Engineer: How does a small protein grip a site that combines exposed strand edges, which need hydrogen-bond partners, with greasy side chains bordered by charges? The target is molybdopterin-guanine dinucleotide biosynthesis protein B from Priestia, and the minibinder has 71 residues.

Target: MAHILQVVGYKNSGKTTLVEKIVSYLKKKHVRVATIKHHGHGGEPYNVEGKDSVRHRLAGADVSGVEGGGLFSLSIKKEKWMLDELIELYRFFSIEMIIVEGYKEEAYPKICLVKSEEDVHMLKNLSNVLLVLTWGPIPEGPYPVYSIHSNEFTEWLGNYFKEVMNDESTI

Starting binder: DYIEFASFLEDLGLRIYVFPEPDPNDPDGKLVAWLHIELRDEKGNRALFEKISDNALEFARKHAGVDLDDQ

Structure prediction before any mutation:
């Protein structure tokens, strides 16, 4: 069963950089890690096949796909894709740890990045906050608060993943 | 809006993304969310390739609400 950790914070709080560091750490530990990131504002992903011809979509179907020559492609239409459905997809692929960037409304365990006093106000609406990583502000709350470059955060992170991955046999 | 996935599965090239595209069944071309899964067998691990592609099809059966006769 895959474990879920969210990384949340406002724009430019360092979320993407932290996610990259966490992924790099987990890869060095040989953990099958994956990420989910929602891009809420315009533009095309640079890896979207929509610029290349989409040749094998079945007309009128909610699903289209093709296989051949060591290539498999599948496309699935829905009105909306919910986070728990996207997480389920990764569980079909035997992923052990999923790092979710954003989705502040969700209740998975999370690390929260704060940079300004406005970011501190965000904390009041979050659930399941494991710690706060800060550029400066020190919020009051039931969670540890570490500076973004602190040794305490690095040690916390290592201990957290050690415990989470060791408890995988426990229901 | 789009959703970007990154994963590090050994021996396979895997891309997953959600991107808005026109619904072919909507005469006005309303945008709907398309989940795209692309898998390449980069190192000849055919057993893993088939396992992951079969799992993707099973996911599609559960979530698309479609008749699965096209397998």
């Amino acid at each position: 069963m895959a474990h879920i950790l969210q990384v949340v914070g406002y724009k430019n709080s360092g979320k993407t950089t932290l996610v990259e560091k966490i992924v790099s750490y987990l890869k060095k530990k040989h953990v099958r890690v994956a990420t989910i990131k929602h891009h809420g504002h315009g533009g095309e992903p640079y890896n979207v096949e929509g610029k290349d011809s989409v040749r094998h979509r079945l007309a009128g179907a909610d699903v289209s796909g093709v296989e051949g020559g060591g290539l498999f492609s599948l496309s699935i239409k829905k009105e909306k894709w919910m986070l728990d459905e996207l997480i389920e997809l990764y569980r079909f692929f035997s992923i052990e740890m999923i790092i979710v960037e954003g989705y502040k409304e969700e209740a998975y365990p999370k690390i929260c990045l704060v940079k300004s006093e406005e970011d501190v106000h965000m904390l009041k609406n979050l659930s399941n906050v494991l710690l706060v990583l800060t550029w400066g502000p020190i919020p009051e709350g039931p969670y540890p608060v570490y500076s973004i470059h602190s040794n305490e955060f690095t040690e916390w992170l290592g201990n957290y993943f050690k415990e989470v991955m060791n408890d995988e046999s426990t229901i | 809006d789009y959703i970007e996935f990154a994963s590090f599965l050994e021996d396979l090239g895997l891309r997953i993304y959600v991107f808005p595209e026109p619904d072919p069944n909507d005469p006005d071309g309303k945008l709907v969310a398309w989940l795209h899964i692309e898998l390449r067998d980069e190192k000849g691990n055919r057993a893993l390739f088939e396992k992951i592609s079969d799992n993707a099809l099973e996911f599609a059966r559960k979530h698309a609400g479609v008749d699965l006769d096209d397998q």

Analyst: Everything said here about binding comes from computed structures, with neither shapes nor outcomes measured. The binder's first and third strands pair with target strands, while its helix covers hydrophobic side chains. Each design is compared with the incumbent, the best so far.

Engineer: Rank H36I/F59M against the starting binder. Which binds more strongly?

Analyst: The starting binder, by a wide predicted margin, so it stays. On the third strand, I36 loses histidine's hydrogen bond to target S75. In the helix, M59 still meets target I76, L89 and F92, but loses the ring's contacts with W81 and E88. Either loss could matter.

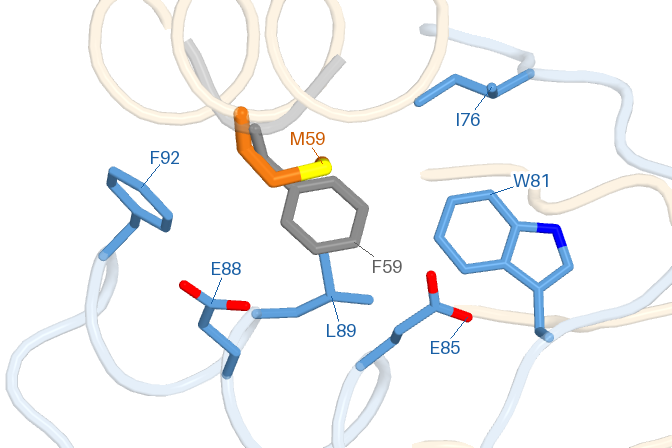
F59M, with the old side chain gray, the new one orange, and target residues including I76, W81 and F92 blue. Here and below, any dashes link polar atoms that lie close in one sampled model; only those that persist from model to model count as bonds in the text.

Engineer: True or false: F5M and the incumbent bind about equally?

Analyst: False; F5M is predicted to bind better and becomes the incumbent. Both side chains reach from the first strand to target I36, L86 and Y90, so the partners alone don't explain it. Flexible methionine may fit that hydrophobic patch more comfortably.

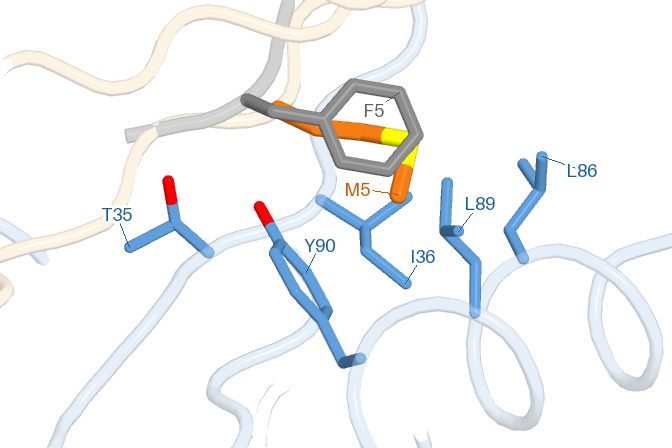
F5M beside target I36, L86 and Y90.

Engineer: Does S7A/A33E enhance binding?

Analyst: Yes, in the prediction, and both replacements carry forward. First-strand position 7 shifts its contact from target A34 to Y90. Third-strand E33 keeps its backbone bonds, adding a salt bridge to target K80 and a hydrogen bond to the W81 backbone. That plausibly helps, though neither replacement is isolated.

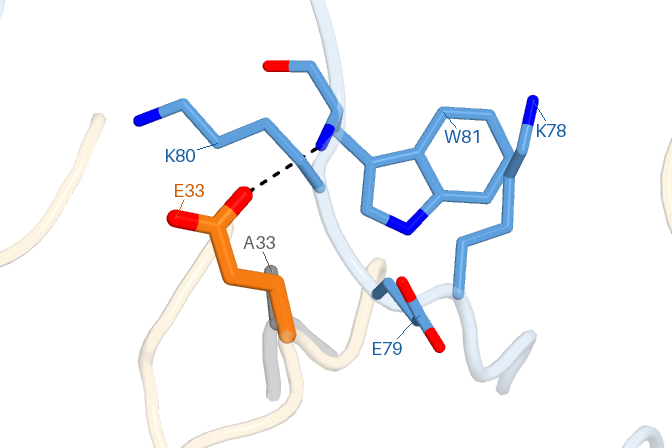
A33E beside target K78, K80 and W81.

Engineer: Does A6S leave affinity intact?

Analyst: Yes, predicted affinity is intact, and the incumbent stays. This first-strand residue bonds to target T35 and Y90 through its backbone, which serine offers just as alanine does.

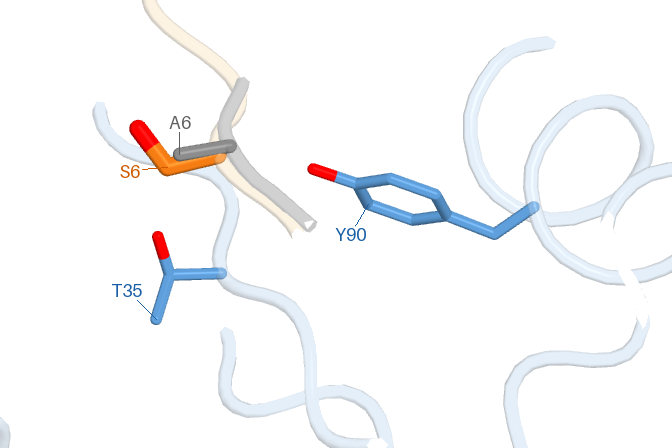
A6S beside target T35 and Y90.

Engineer: Would D1V/D41E be a stronger or weaker candidate?

Analyst: Neither; it is modelled as equivalent and isn't kept. At the binder's tip, V1 loses its interactions with target H38 but still touches G40. Third-strand E41 preserves the backbone pairing with target G70. A new salt bridge from binder R46 to target E67 might offset the loss.

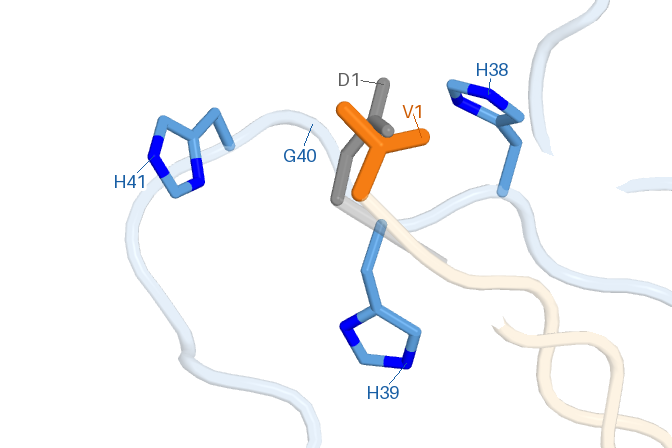
D1V near target H38, H39 and G40.

Engineer: With V18R/E33A, would the binder hold on more firmly?

Analyst: No, far less firmly by prediction, so the incumbent stands. Second-strand V18 touches target W81 and L86, whereas arginine keeps only W81 and brings charge to a greasy patch. Binder A33 gives up the salt bridge to target K80 and the side-chain bond to W81. Both replacements may contribute.

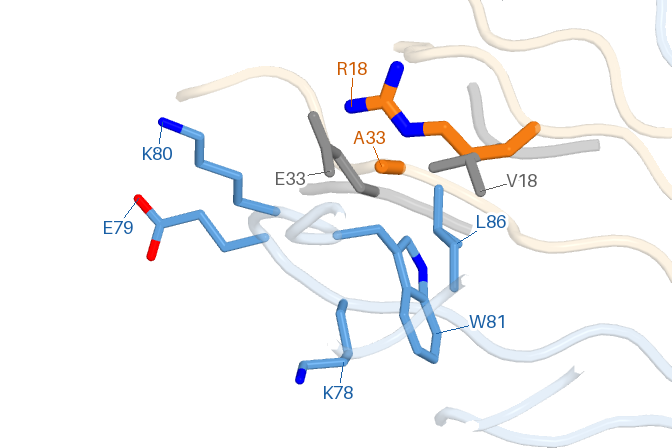
V18R and E33A with target K80, W81 and L86.

Engineer: Which binds more strongly, L35F/S53N or the incumbent?

Analyst: The incumbent is predicted to be much stronger and remains. Third-strand F35 adds target I76 and L86 to leucine's W81 and L89, while helix position 53 still meets target F72. However, binder I37 loses target L89, and binder L57 loses target L74. The larger ring may displace its neighbours, though the asparagine could also be responsible.

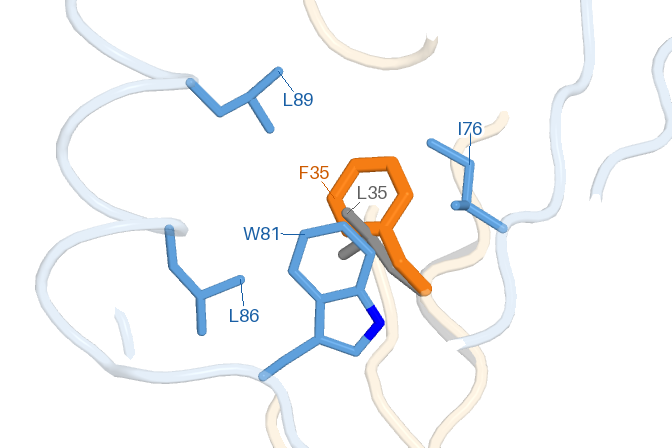
L35F among target I76, W81, L86 and L89.

Engineer: Suppose I claim A6E/E38Q binds about as well as the incumbent. True or false?

Analyst: False; its computed binding is better, and it takes over. Binder E6 keeps the backbone bonds to target T35 and Y90, and third-strand position 38 only grazes the target before and after. Binder W34 gains target D62 while binder V18 loses target L86. These contacts offer no clear explanation.

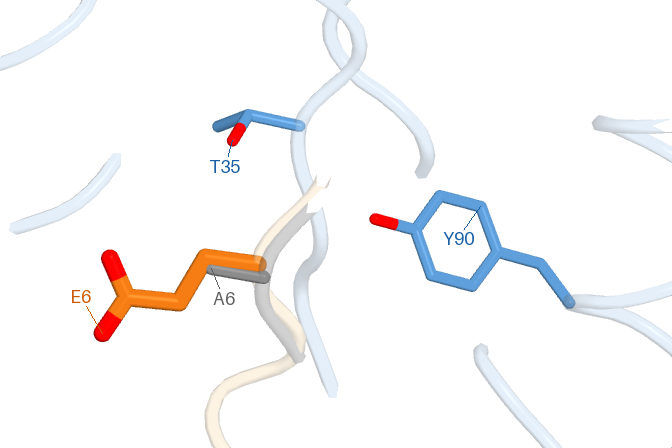
A6E beside target T35 and Y90.

Engineer: Does D70S improve binding?

Analyst: No, predicted binding is unaltered, so D70 stays. Neither side chain makes lasting contact with the target from this spot in the binder's tail.

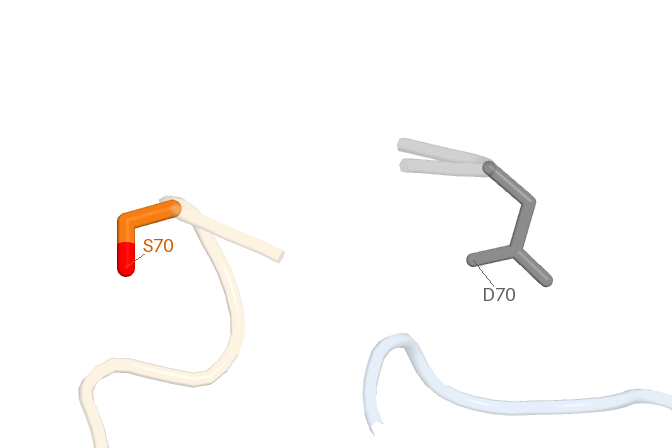
D70S, with the old binder laid onto the new pose and no target residue close enough to draw.

Engineer: Is affinity preserved with A7T/D69Q?

Analyst: No, modelled affinity drops, and the pair is discarded. Binder T7 touches target A34 as well as Y90, while tail position 69 remains without a stable partner. Elsewhere, target F93 trades binder I37 for I16. Branched threonine might shift the sheet, but the cause is unresolved.

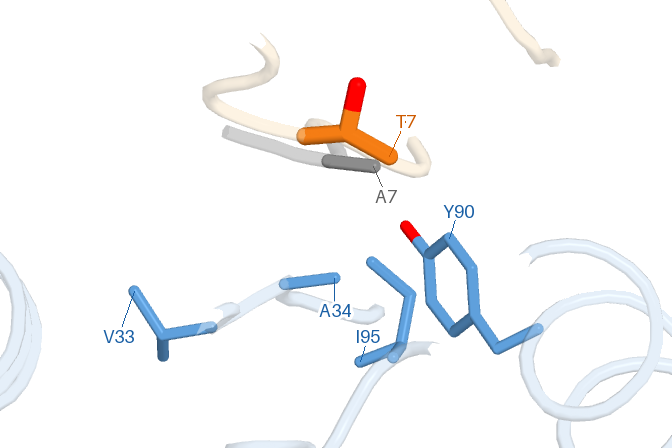
A7T near target A34 and Y90.

Engineer: Is L68Y a stronger candidate or a weaker one?

Analyst: Neither, the prediction suggests, so the incumbent continues. Like leucine, tyrosine finds no consistent target partner from the tail. Binder H36 and Q38 gain contact with target V48, without evident benefit.

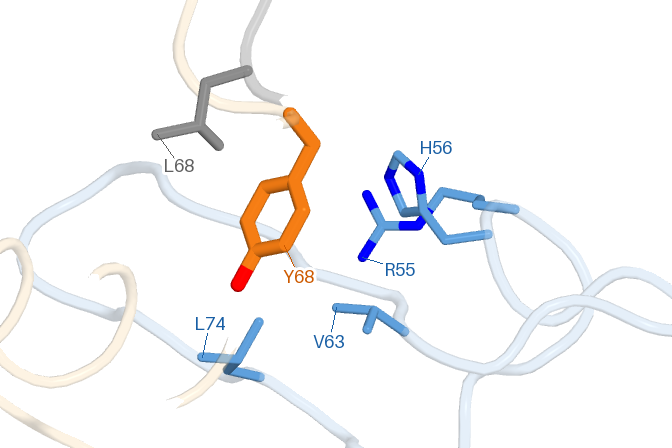
L68Y with target R55, H56, V63 and L74.

Engineer: Would D1Y/D23W give a firmer hold?

Analyst: No, the expected hold is looser, and neither is kept. Binder Y1 touches target H38 and G40 as aspartate does. In a binder loop, D23 brushes target K77, while tryptophan has no settled contact. Removing an acid near lysine may cost some attraction, but the two replacements aren't separated.

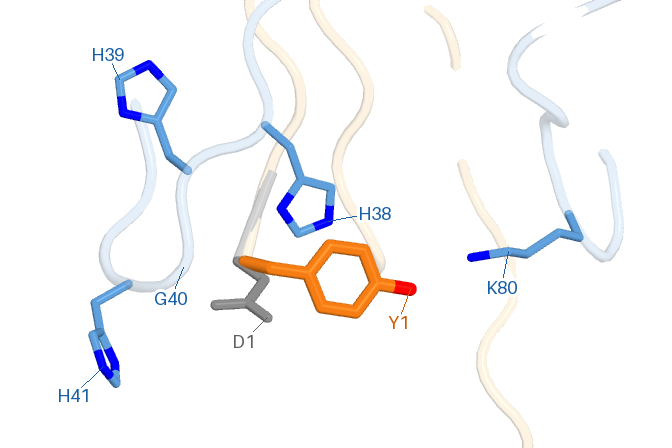
D1Y near target H38, G40 and K80.

Engineer: How does V66I rank against the incumbent?

Analyst: They look equivalent in the prediction, and V66 stays. Valine in the binder's tail rests against target V63, and isoleucine only skims it, suggesting that this contact needn't be snug.

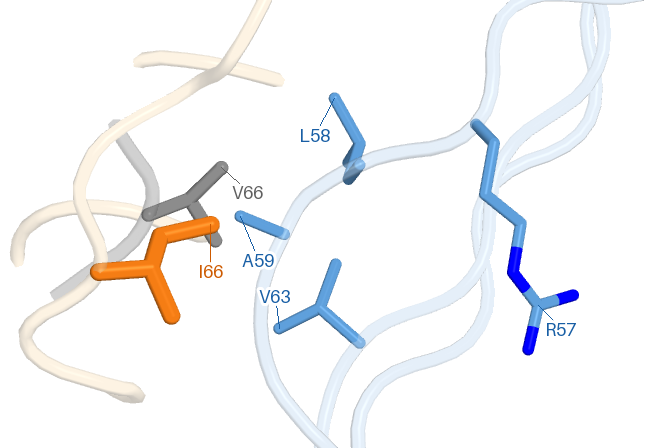
V66I near target R57, L58 and V63.

Engineer: H63F and the incumbent bind about equally: true or false?

Analyst: True, as modelled, so H63 remains. This helix histidine hydrogen-bonds to target K78 and E88 and touches W81 and E85. Phenylalanine lacks those bonds but lies against K78 and W81, so nonpolar contact may compensate.

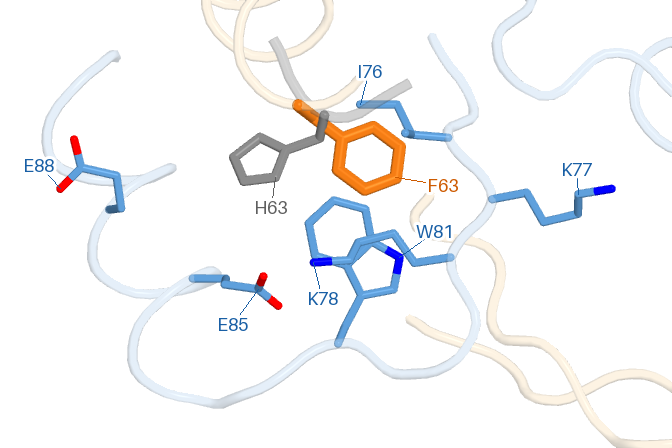
H63F among target K78, W81, E85 and E88.

Engineer: Does D1G/S53A strengthen binding?

Analyst: No, computed binding is unchanged, and so is the incumbent. Binder G1 retains only glancing contact around target G40, while A53 meets target F72 as serine does. Neither the terminal aspartate nor the serine hydroxyl appears essential.

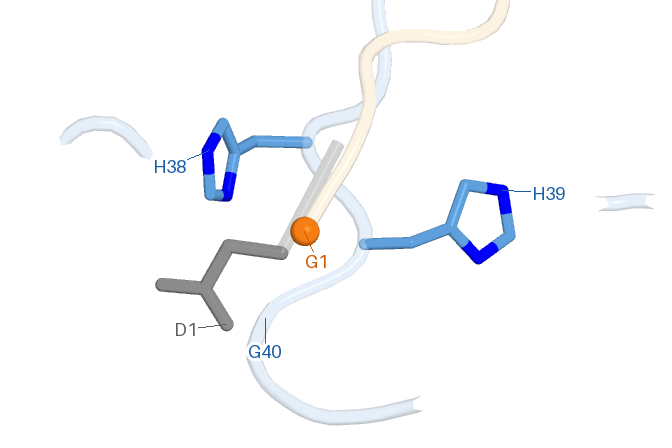
D1G near target H38, H39 and G40.

Engineer: Does L39Q/H63F keep affinity intact?

Analyst: No, predicted affinity falls, and the incumbent holds. Third-strand Q39 keeps its backbone pairing with target F72 but loses leucine's side-chain contact with it. Binder F63 now touches only target E85. Since H63F alone is neutral, suspicion falls on polar glutamine, by itself or in combination.

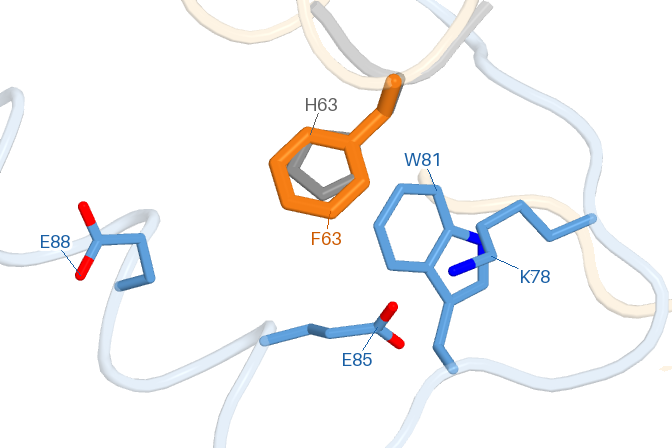
H63F with target K78, W81, E85 and E88.

Engineer: Which design is best overall?

Analyst: The one carrying F5M/A6E/S7A/A33E/E38Q. It is predicted to bind far better than the start, with a confidently modelled interface.

Final binder: DYIEMEAFLEDLGLRIYVFPEPDPNDPDGKLVEWLHIQLRDEKGNRALFEKISDNALEFARKHAGVDLDDQ

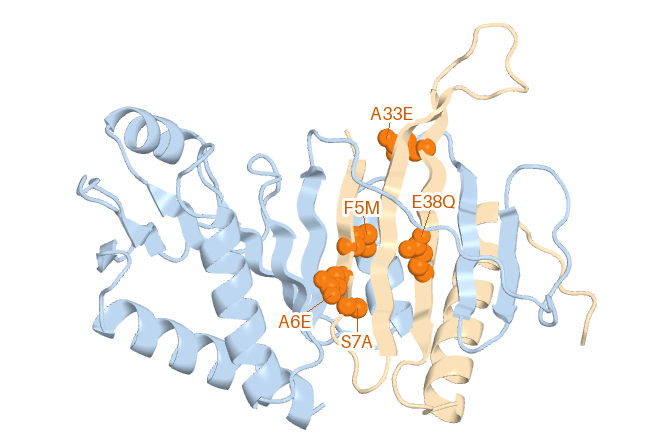
The whole final complex, target pale blue and binder pale orange, with side chains that differ from the start as orange spheres.

Engineer: What does this target want from a binder?

Analyst: The predictions favor backbone pairing along two target stretches, V33 to H39 and G70 to K78, backed by well-fitted hydrophobic side chains. Methionine at binder position 5 suits target I36, L86 and Y90 better than phenylalanine. Binder V18, L35 and aromatic F59 gather around target W81, and binder L39 covers target F72. Among polar contacts, the favored designs have binder E33 facing target K80 and binder H36 bonding to target S75. Binder E6 and Q38 help as a pair, for unclear reasons.

The predictions discourage charge at binder position 18, extra bulk at 35, polarity at 39 and loss of the ring at 59, though each warning comes from a paired replacement. A7T/D69Q and D1Y/D23W are also disfavored, while single replacements in the tail make little predicted difference.